Mutating a minibinder against lipoprotein LpqN

The target is lipoprotein LpqN from an unclassified Brachybacterium.

Target sequence: MQLAVAQPRVDGRFRANVVVTVQRFGPEFTLEAARAGLEQRKASLPELEELGTGEIEIEGTTWIASEYGYTQPGRPTVVQAARYAVIDRGGVAADVLEIVGSCGAESADEEIETVRAIQDSLQLTLD

Starting binder: MKPKFRIIVTRRKAGGNPTRGREREEYKAENAEALAELVRYLLRRFREEMDDEPGDSITIQIIIE

In silico complex, binder last:
């Protein structure tokens, strides 16, 4: 549902956005569980085109990073860059941080750089 | 001047129970640096306010205008 709020279109084009979500889970929640959730979400997307998925380490925190495109019938192709980390809360909880940037494929060569810059900046703000 | 950002924060408790009046906040940021500082503040503030019990979530929607 969060991703659906991204497109008040001014001229019929997709409006770029970034959504940050933190969800609190029990301390046993793992990065692999987050990866499974991401893959399940991607599997539900129409006309999915996987662009790349991997892991990156920033300041001792491992992030899952995935970029992909999808196309709903009659809609512009959307490009998303999703990044996930699991942040331990003193052994009592695991906070799953999700940063999803979205832009339209038609403007991706310009807008994806802006989206990624926002994501990069936010990833560096973790304690 | 680069695009302005509109930020909408939504907080949710486990099971969807309403937290009166404080569920949604809106902010503006004039540039990417201000945006990053704002989001850092919001994440720190709200993660401290979340119950230790699983199920709570925070969503920060950043709309690039």
């Amino acid at each position: 549902m969060q991703l659906a709020v991204a497109q008040p279109r001014v001229d019929g084009r997709f409006r770029a956005n970034v959504v940050v979500t933190v969800q609190r889970f029990g301390p046993e929640f793992t990065l692999e569980a987050a990866r499974a959730g991401l893959e399940q979400r991607k599997a539900s997307l129409p006309e999915l085109e996987e662009l790349g998925t991997g892991e990156i380490e920033i300041e001792g925190t491992t992030w899952i990073a995935s970029e992909y495109g999808y196309t709903q019938p009659g809609r512009p192709t959307v490009v998303q860059a999703a990044r996930y980390a699991v942040i331990d809360r003193g052994g009592v909880a695991a906070d799953v941080l999700e940063i999803v940037g979205s832009c339209g494929a038609e403007s991706a060569d310009e807008e994806i750089e802006t989206v990624r810059a926002i994501q990069d900046s936010l990833q560096l703000t973790l304690d | 001047m680069k695009p302005k950002f509109r930020i909408i924060v939504t907080r949710r408790k486990a099971g969807g129970n309403p937290t009166r009046g404080r569920e949604r906040e809106e902010y503006k940021a004039e540039n990417a640096e201000a945006l990053a500082e704002l989001v850092r503040y919001l994440l720190r503030r709200f993660r401290e306010e979340m119950d230790d019990e699983p199920g709570d979530s925070i969503t920060i929607q950043i709309i690039i205008e």

All structures and rankings here come from computation, not measurement.

What do the binder mutations F5→I/D51→N/P54→E/I64→R do? F5 and I64 both touch target I118, and I64 also hydrogen-bonds to target R15 and A16. In the binder's loop, D51 and P54 meet target R24 and F25.

Prediction: The mutant ranks far below the starting design. I5 loses its contact, R64 and E54 only graze the target, and N51 keeps its hydrogen bond. Lost hydrophobic packing around target I118 is a likely cause.

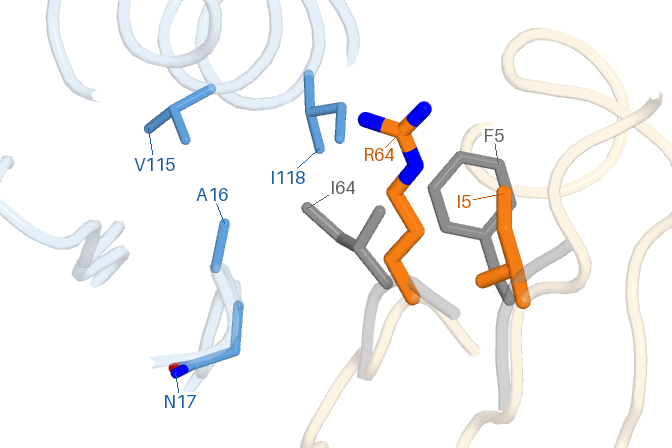
I64→R and F5→I near target A16 and I118, with old side chains gray, new ones orange and target residues blue. Dashes in these pictures mark polar contacts in a single prediction; some don't hold up in repeat predictions, and the text doesn't count them.

How does F5→L/I62→S fare? F5 rests against target I118, while I62, in the binder's third strand, meets target V18 through both backbone and side chain.

Prediction: This is a much poorer predicted binder than the start. S62 keeps the backbone pairing, but both side-chain contacts disappear, suggesting that the paired strands also need nonpolar packing.

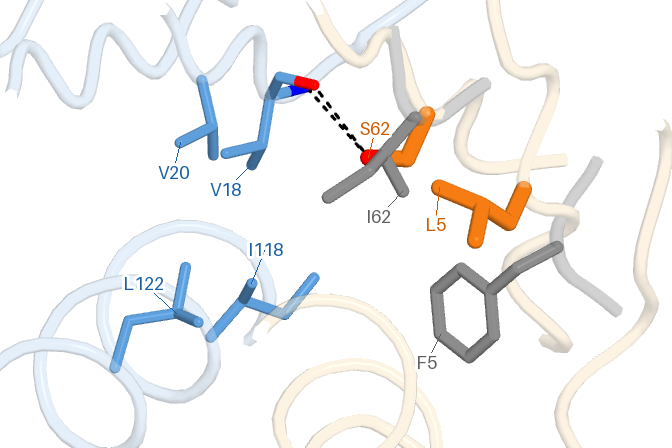
I62→S and F5→L near target V18 and I118.

What follows from L43→R/R44→H/E53→M/I58→L? L43, on the binder's helix, touches target V20, and I58 pairs with the backbone of target V22. R44 and E53 make little or no contact.

Prediction: The set ranks lower than the start. R43 leaves target V20 for L126 and a salt bridge with D127, and binder R47 lets go of target V22 and R24. A charge may fit poorly at this largely nonpolar spot.

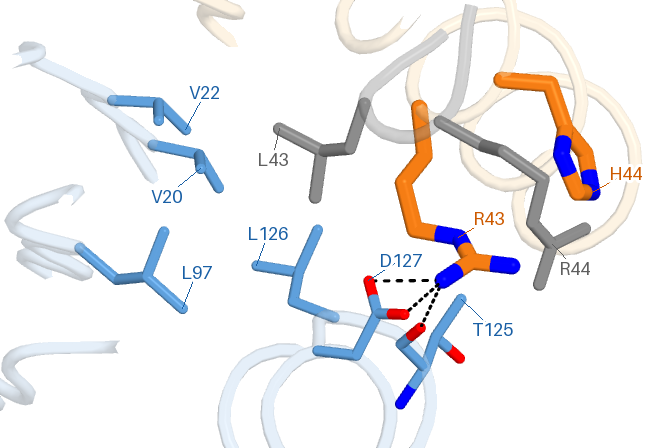
L43→R and R44→H with target V20, L126 and D127.

Does D51→E/P54→W matter? D51 has a backbone hydrogen bond with target R24, and P54 leans on target F25.

Prediction: The pair is predicted to be harmless, but brings no gain and is not kept. E51 retains the bond and W54 reaches target G26 as well as F25, so extra bulk here seems to add little.

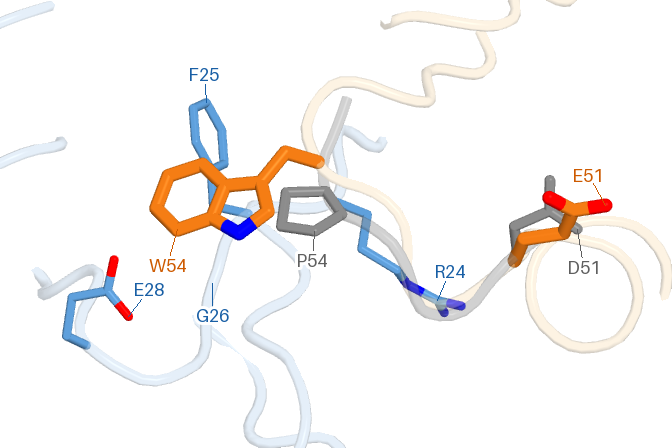
P54→W and D51→E beside target R24, F25 and G26.

What about D52→V/I60→E? D52 forms salt bridges with target R24 and R89, and I60 pairs with the backbone of target V20.

Prediction: The mutant is a poorer predicted binder than the start. V52 touches target R24 without either salt bridge, while E60 stays paired. The cost could come from the lost bridges or from placing a charge beside a target valine.

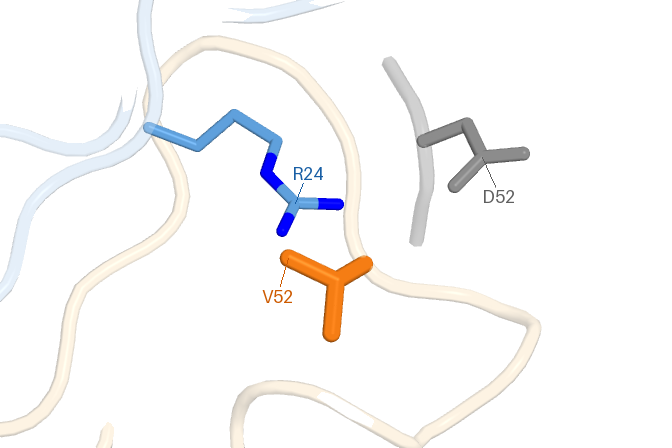
D52→V beside target R24, with the old binder laid onto the new pose.

Where does L35→W/M50→Q/D51→W/G55→E rank? L35 touches target I118, and the other three hydrogen-bond to target R24.

Prediction: It ranks lower than the start. The tryptophans add contacts with target L122 and A93, but all three hydrogen bonds go. Glycine allows backbone shapes that other residues resist, so its replacement may contribute.

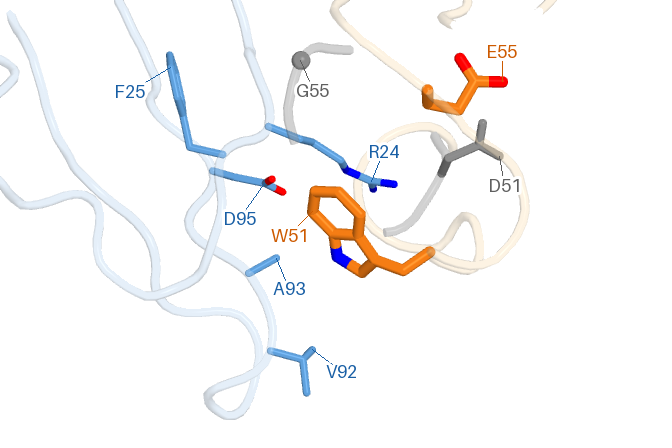
D51→W and G55→E near target R24 and A93.

What happens with M50→E/I62→V? M50 lies against target R24, and I62 against target V18.

Prediction: The ranking is about level with the start. E50 loses contact, and binder F46 settles against target V22 and R24 as binder R47 leaves them. V62 still packs against target V18, as serine did not, which may explain the tolerance.

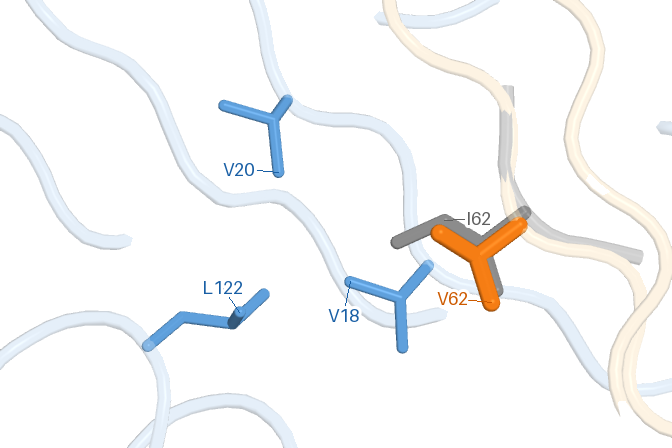
I62→V among target V18, V20 and L122.

How does R40→A/D56→E/I60→T/I64→Y compare? R40 touches target T125, D56 and I60 pair with the target strand, and I64 sits against target A16 and I118.

Prediction: It ranks far below the start. Positions 40, 56 and 60 keep their contacts. Y64 spreads onto target N17, V18 and T114 but loses its backbone bond to A16. That loss, or the more polar T60, could be responsible.

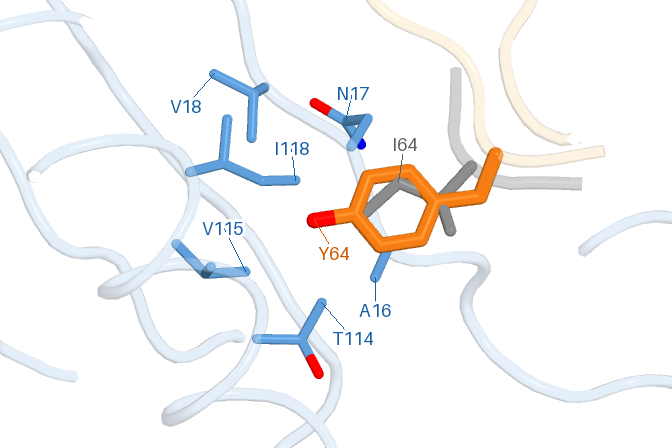
I64→Y among target A16, N17, T114 and I118.

What is the effect of D52→E/S57→T? D52 bridges target R24 and R89, and S57 touches target Q23.

Prediction: Little changes, and the start remains the best design so far. E52 keeps only the bridge to target R89, and T57 skims the surface. Neither lost contact appears essential.

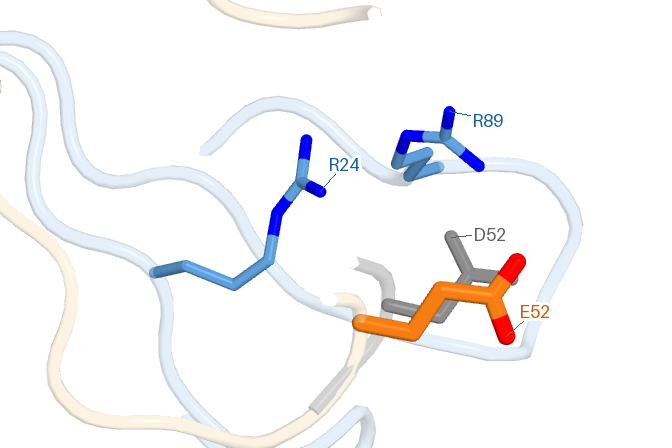
D52→E with target R24 and R89.

What does A36→Y/M50→D do? A36, on the binder's helix, scarcely reaches target S121, L122 and T125, while M50 contacts target R24.

Prediction: This is a better predicted binder, and both mutations are carried forward. Y36 packs against target I118 and S121 and hydrogen-bonds to the serine. D50 loses contact, and binder F46 moves in as it did with E50. Since that earlier mutant gained nothing, the likelier source is tyrosine filling space that alanine left empty.

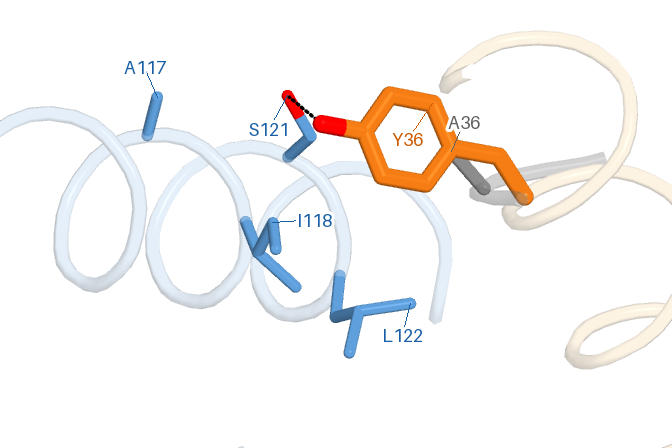
A36→Y beside target I118, S121 and L122.

How does Y36→F/R47→Q/S57→T/I63→V fare on this new background? Y36 hydrogen-bonds to target S121, and the others contact target R89, Q23 and R15, respectively.

Prediction: The combination is predicted to be harmful. F36 still packs but lacks the hydroxyl for the hydrogen bond, a plausible cost that this mutant does not isolate. Q47 and V63 keep their partners, while T57 loosens its contact.

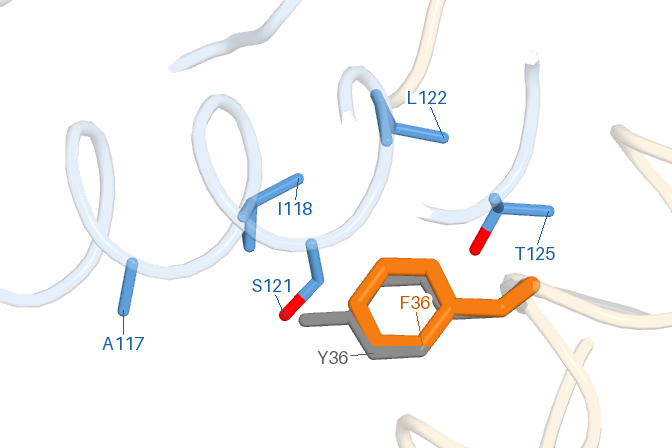
Y36→F near target I118, S121 and L122.

And Y36→F/S57→D/I62→E/I64→G? Y36 and I64 both touch target I118, S57 meets target Q23, and I62 covers target V18.

Prediction: The mutant ranks far below the best design so far. It cannot be placed reliably on the target, so its contacts are unknown. Trading two hydrophobic strand residues for a charge and a flexible glycine probably undermines both packing and pairing.

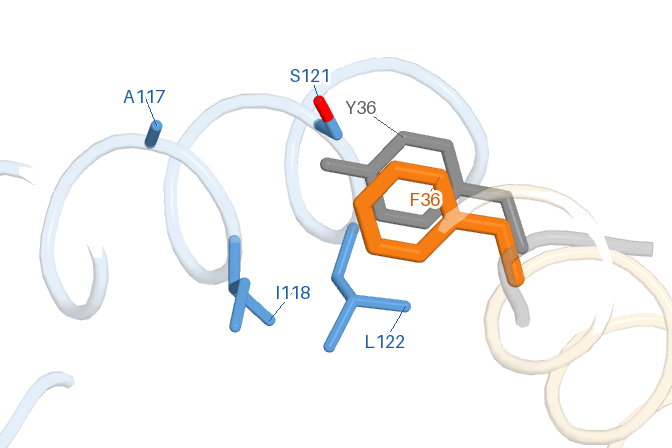
Y36→F with target A117, I118 and S121.

Does D56→S/Q61→A shift the ranking? D56 pairs with the backbone of target R24, and Q61 rests on target V19.

Prediction: The ranking hardly moves, and the pair is set aside. S56 keeps the backbone bond, which needs no particular side chain. A61 only brushes target V19, suggesting that this contact is dispensable.

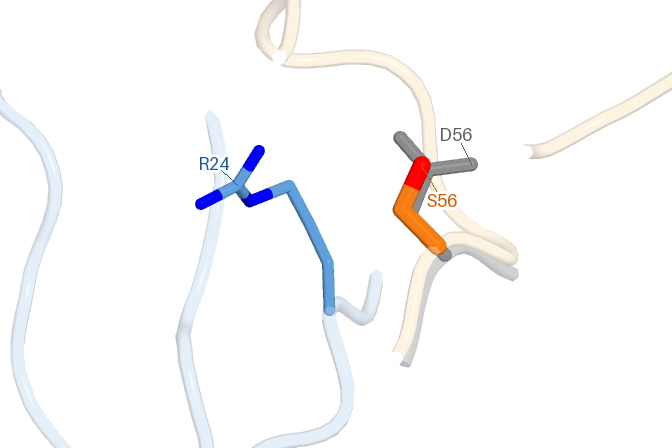
D56→S beside target R24.

What comes of R47→A/D52→E/P54→E/I63→F? R47 and D52 both engage target R89, P54 touches target F25, and I63 touches target R15.

Prediction: The set is predicted to be harmless but is not adopted. A47 loses its hydrogen bond and E52 trades salt bridges for contact with target V92, while E54 and F63 add target G26 and N17. Either the lost polar contacts matter little or the gains offset them.

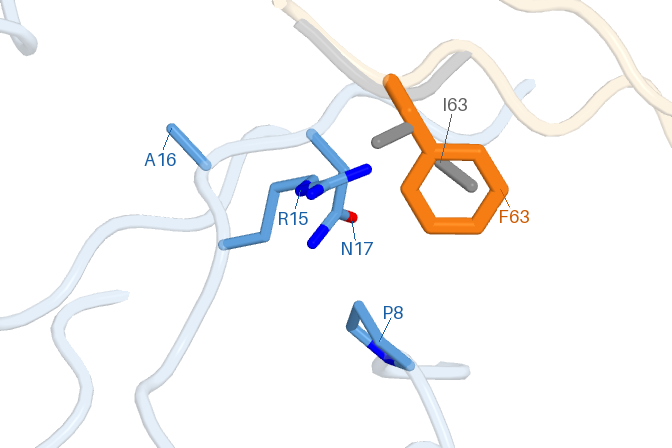
I63→F near target R15 and N17.

Where does F5→L/D52→M/E53→H/D56→Q land? F5 touches target I118, D52 bridges target R24 and R89, and target R24 also grazes binder E53 and pairs with binder D56.

Prediction: This is a much poorer predicted binder than the best design so far. L5 loses contact and M52 cannot form salt bridges, while H53 and Q56 behave like their predecessors. The previous mutant tolerated losing those bridges, so suspicion falls on the missing phenylalanine ring.

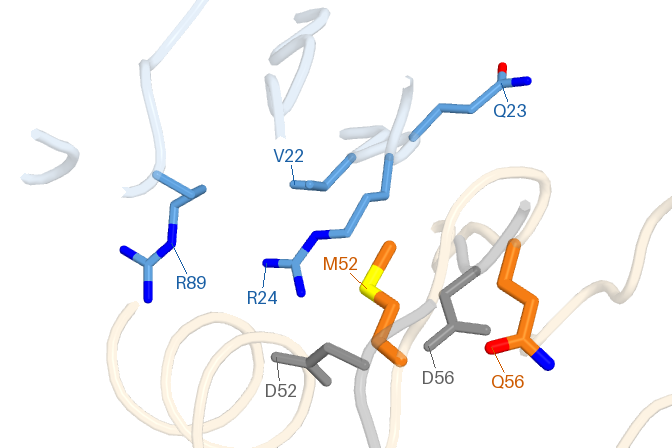
D52→M and D56→Q near target R24 and R89.

What does R40→Y/Q61→Y change? R40 lies against target T125, and Q61 against target V19.

Prediction: The mutant ranks about the same and is not kept. Both tyrosines retain the old partners, and binder I8 gains contact with target V5. These positions seem to accept rings without needing them.

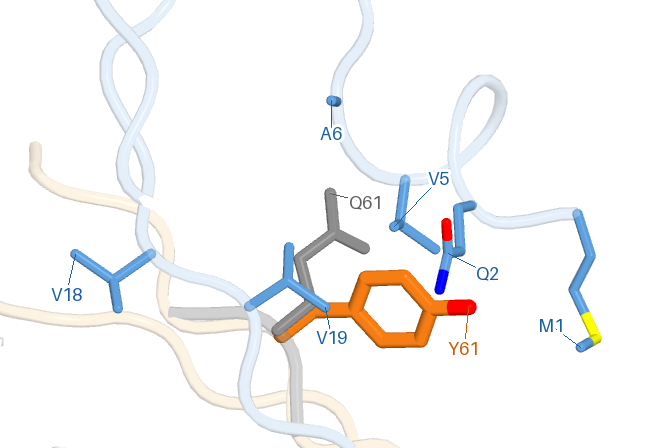
Q61→Y near target V5 and V19.

How does R40→I/L43→V/E53→G/I64→F compare? R40 touches target T125, L43 meets target V20 and L126, E53 grazes target R24, and I64 sits against target A16 and I118.

Prediction: The set is predicted to be harmless, and the best design so far stands. I40 and V43 both touch target L126. F64 reaches more of the target and keeps its backbone bond to target A16, unlike arginine or tyrosine, which may be why it is tolerated.

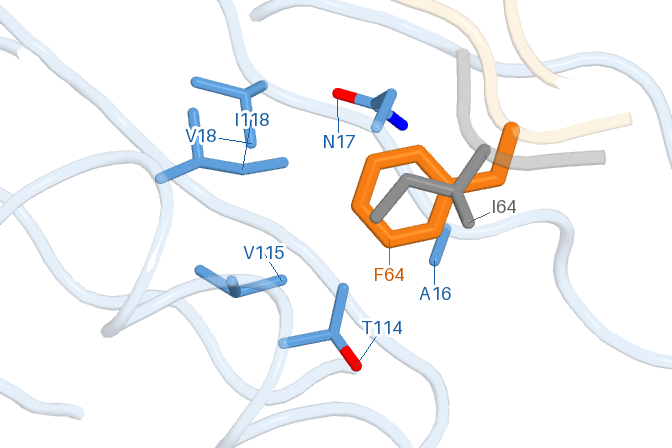
I64→F among target A16, T114, V115 and I118.

What about M1→H/D56→S/T59→V/Q61→A? M1 has no lasting contact, D56 pairs with target R24, T59 skims target V19 to T21, and Q61 rests on target V19.

Prediction: The mutant ranks higher, and all four mutations are kept. A61 draws back from target V19 and binder I64 gains target N17, but the contacts offer no clear explanation. D56→S/Q61→A alone was neutral, which points to H1 or V59. Valine favors strands and may steady the pairing edge.

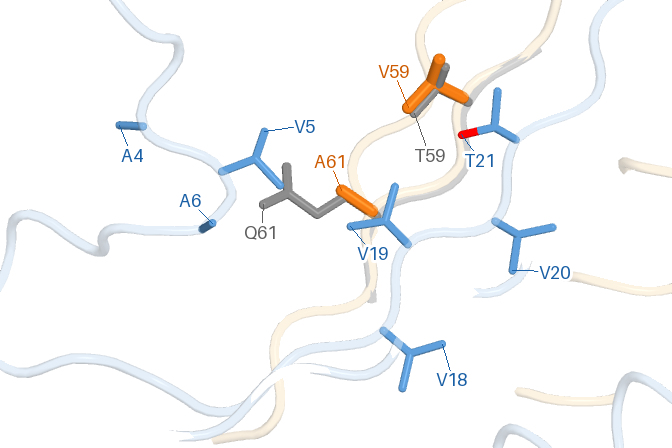
Q61→A and T59→V near target V19, V20 and T21.

The best design overall carries M1→H/A36→Y/M50→D/D56→S/T59→V/Q61→A. It is a better predicted binder than the start, with a confidently modelled interface.

Final binder: HKPKFRIIVTRRKAGGNPTRGREREEYKAENAEALYELVRYLLRRFREEDDDEPGSSIVIAIIIE

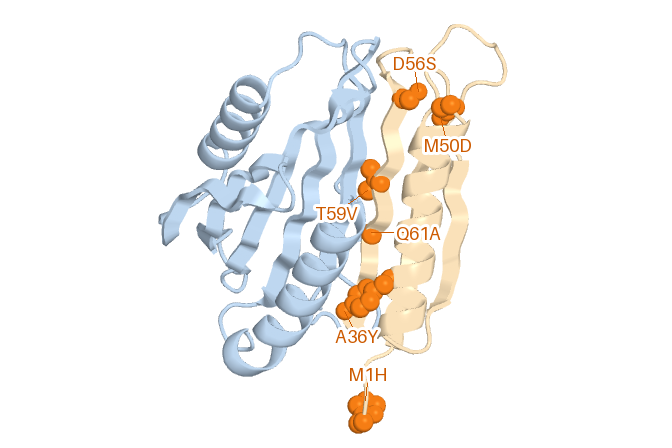
The final complex, with the target pale blue, the binder pale orange and side chains that differ from the start as orange spheres.

The predictions favor a binder whose strand, through positions 55, 56, 58, 60, 62 and 64, pairs with the target backbone between A16 and R24, with hydrophobic side chains alongside. Around target I118, they favor phenylalanine at binder position 5, tyrosine at 36, and isoleucine or phenylalanine at 64. Nonpolar residues also suit binder positions 43 (leucine or valine), 60 (isoleucine) and 62 (isoleucine or valine), and valine at 59 may help. Binder positions 40, 54, 56 and 61 accept varied side chains.

The predictions argue against removing the ring at binder position 5, putting polar or charged residues at 43, 60, 62 or 64, and giving up backbone hydrogen bonds for extra bulk. Because every mutant combines several mutations, these preferences for single positions remain inferences.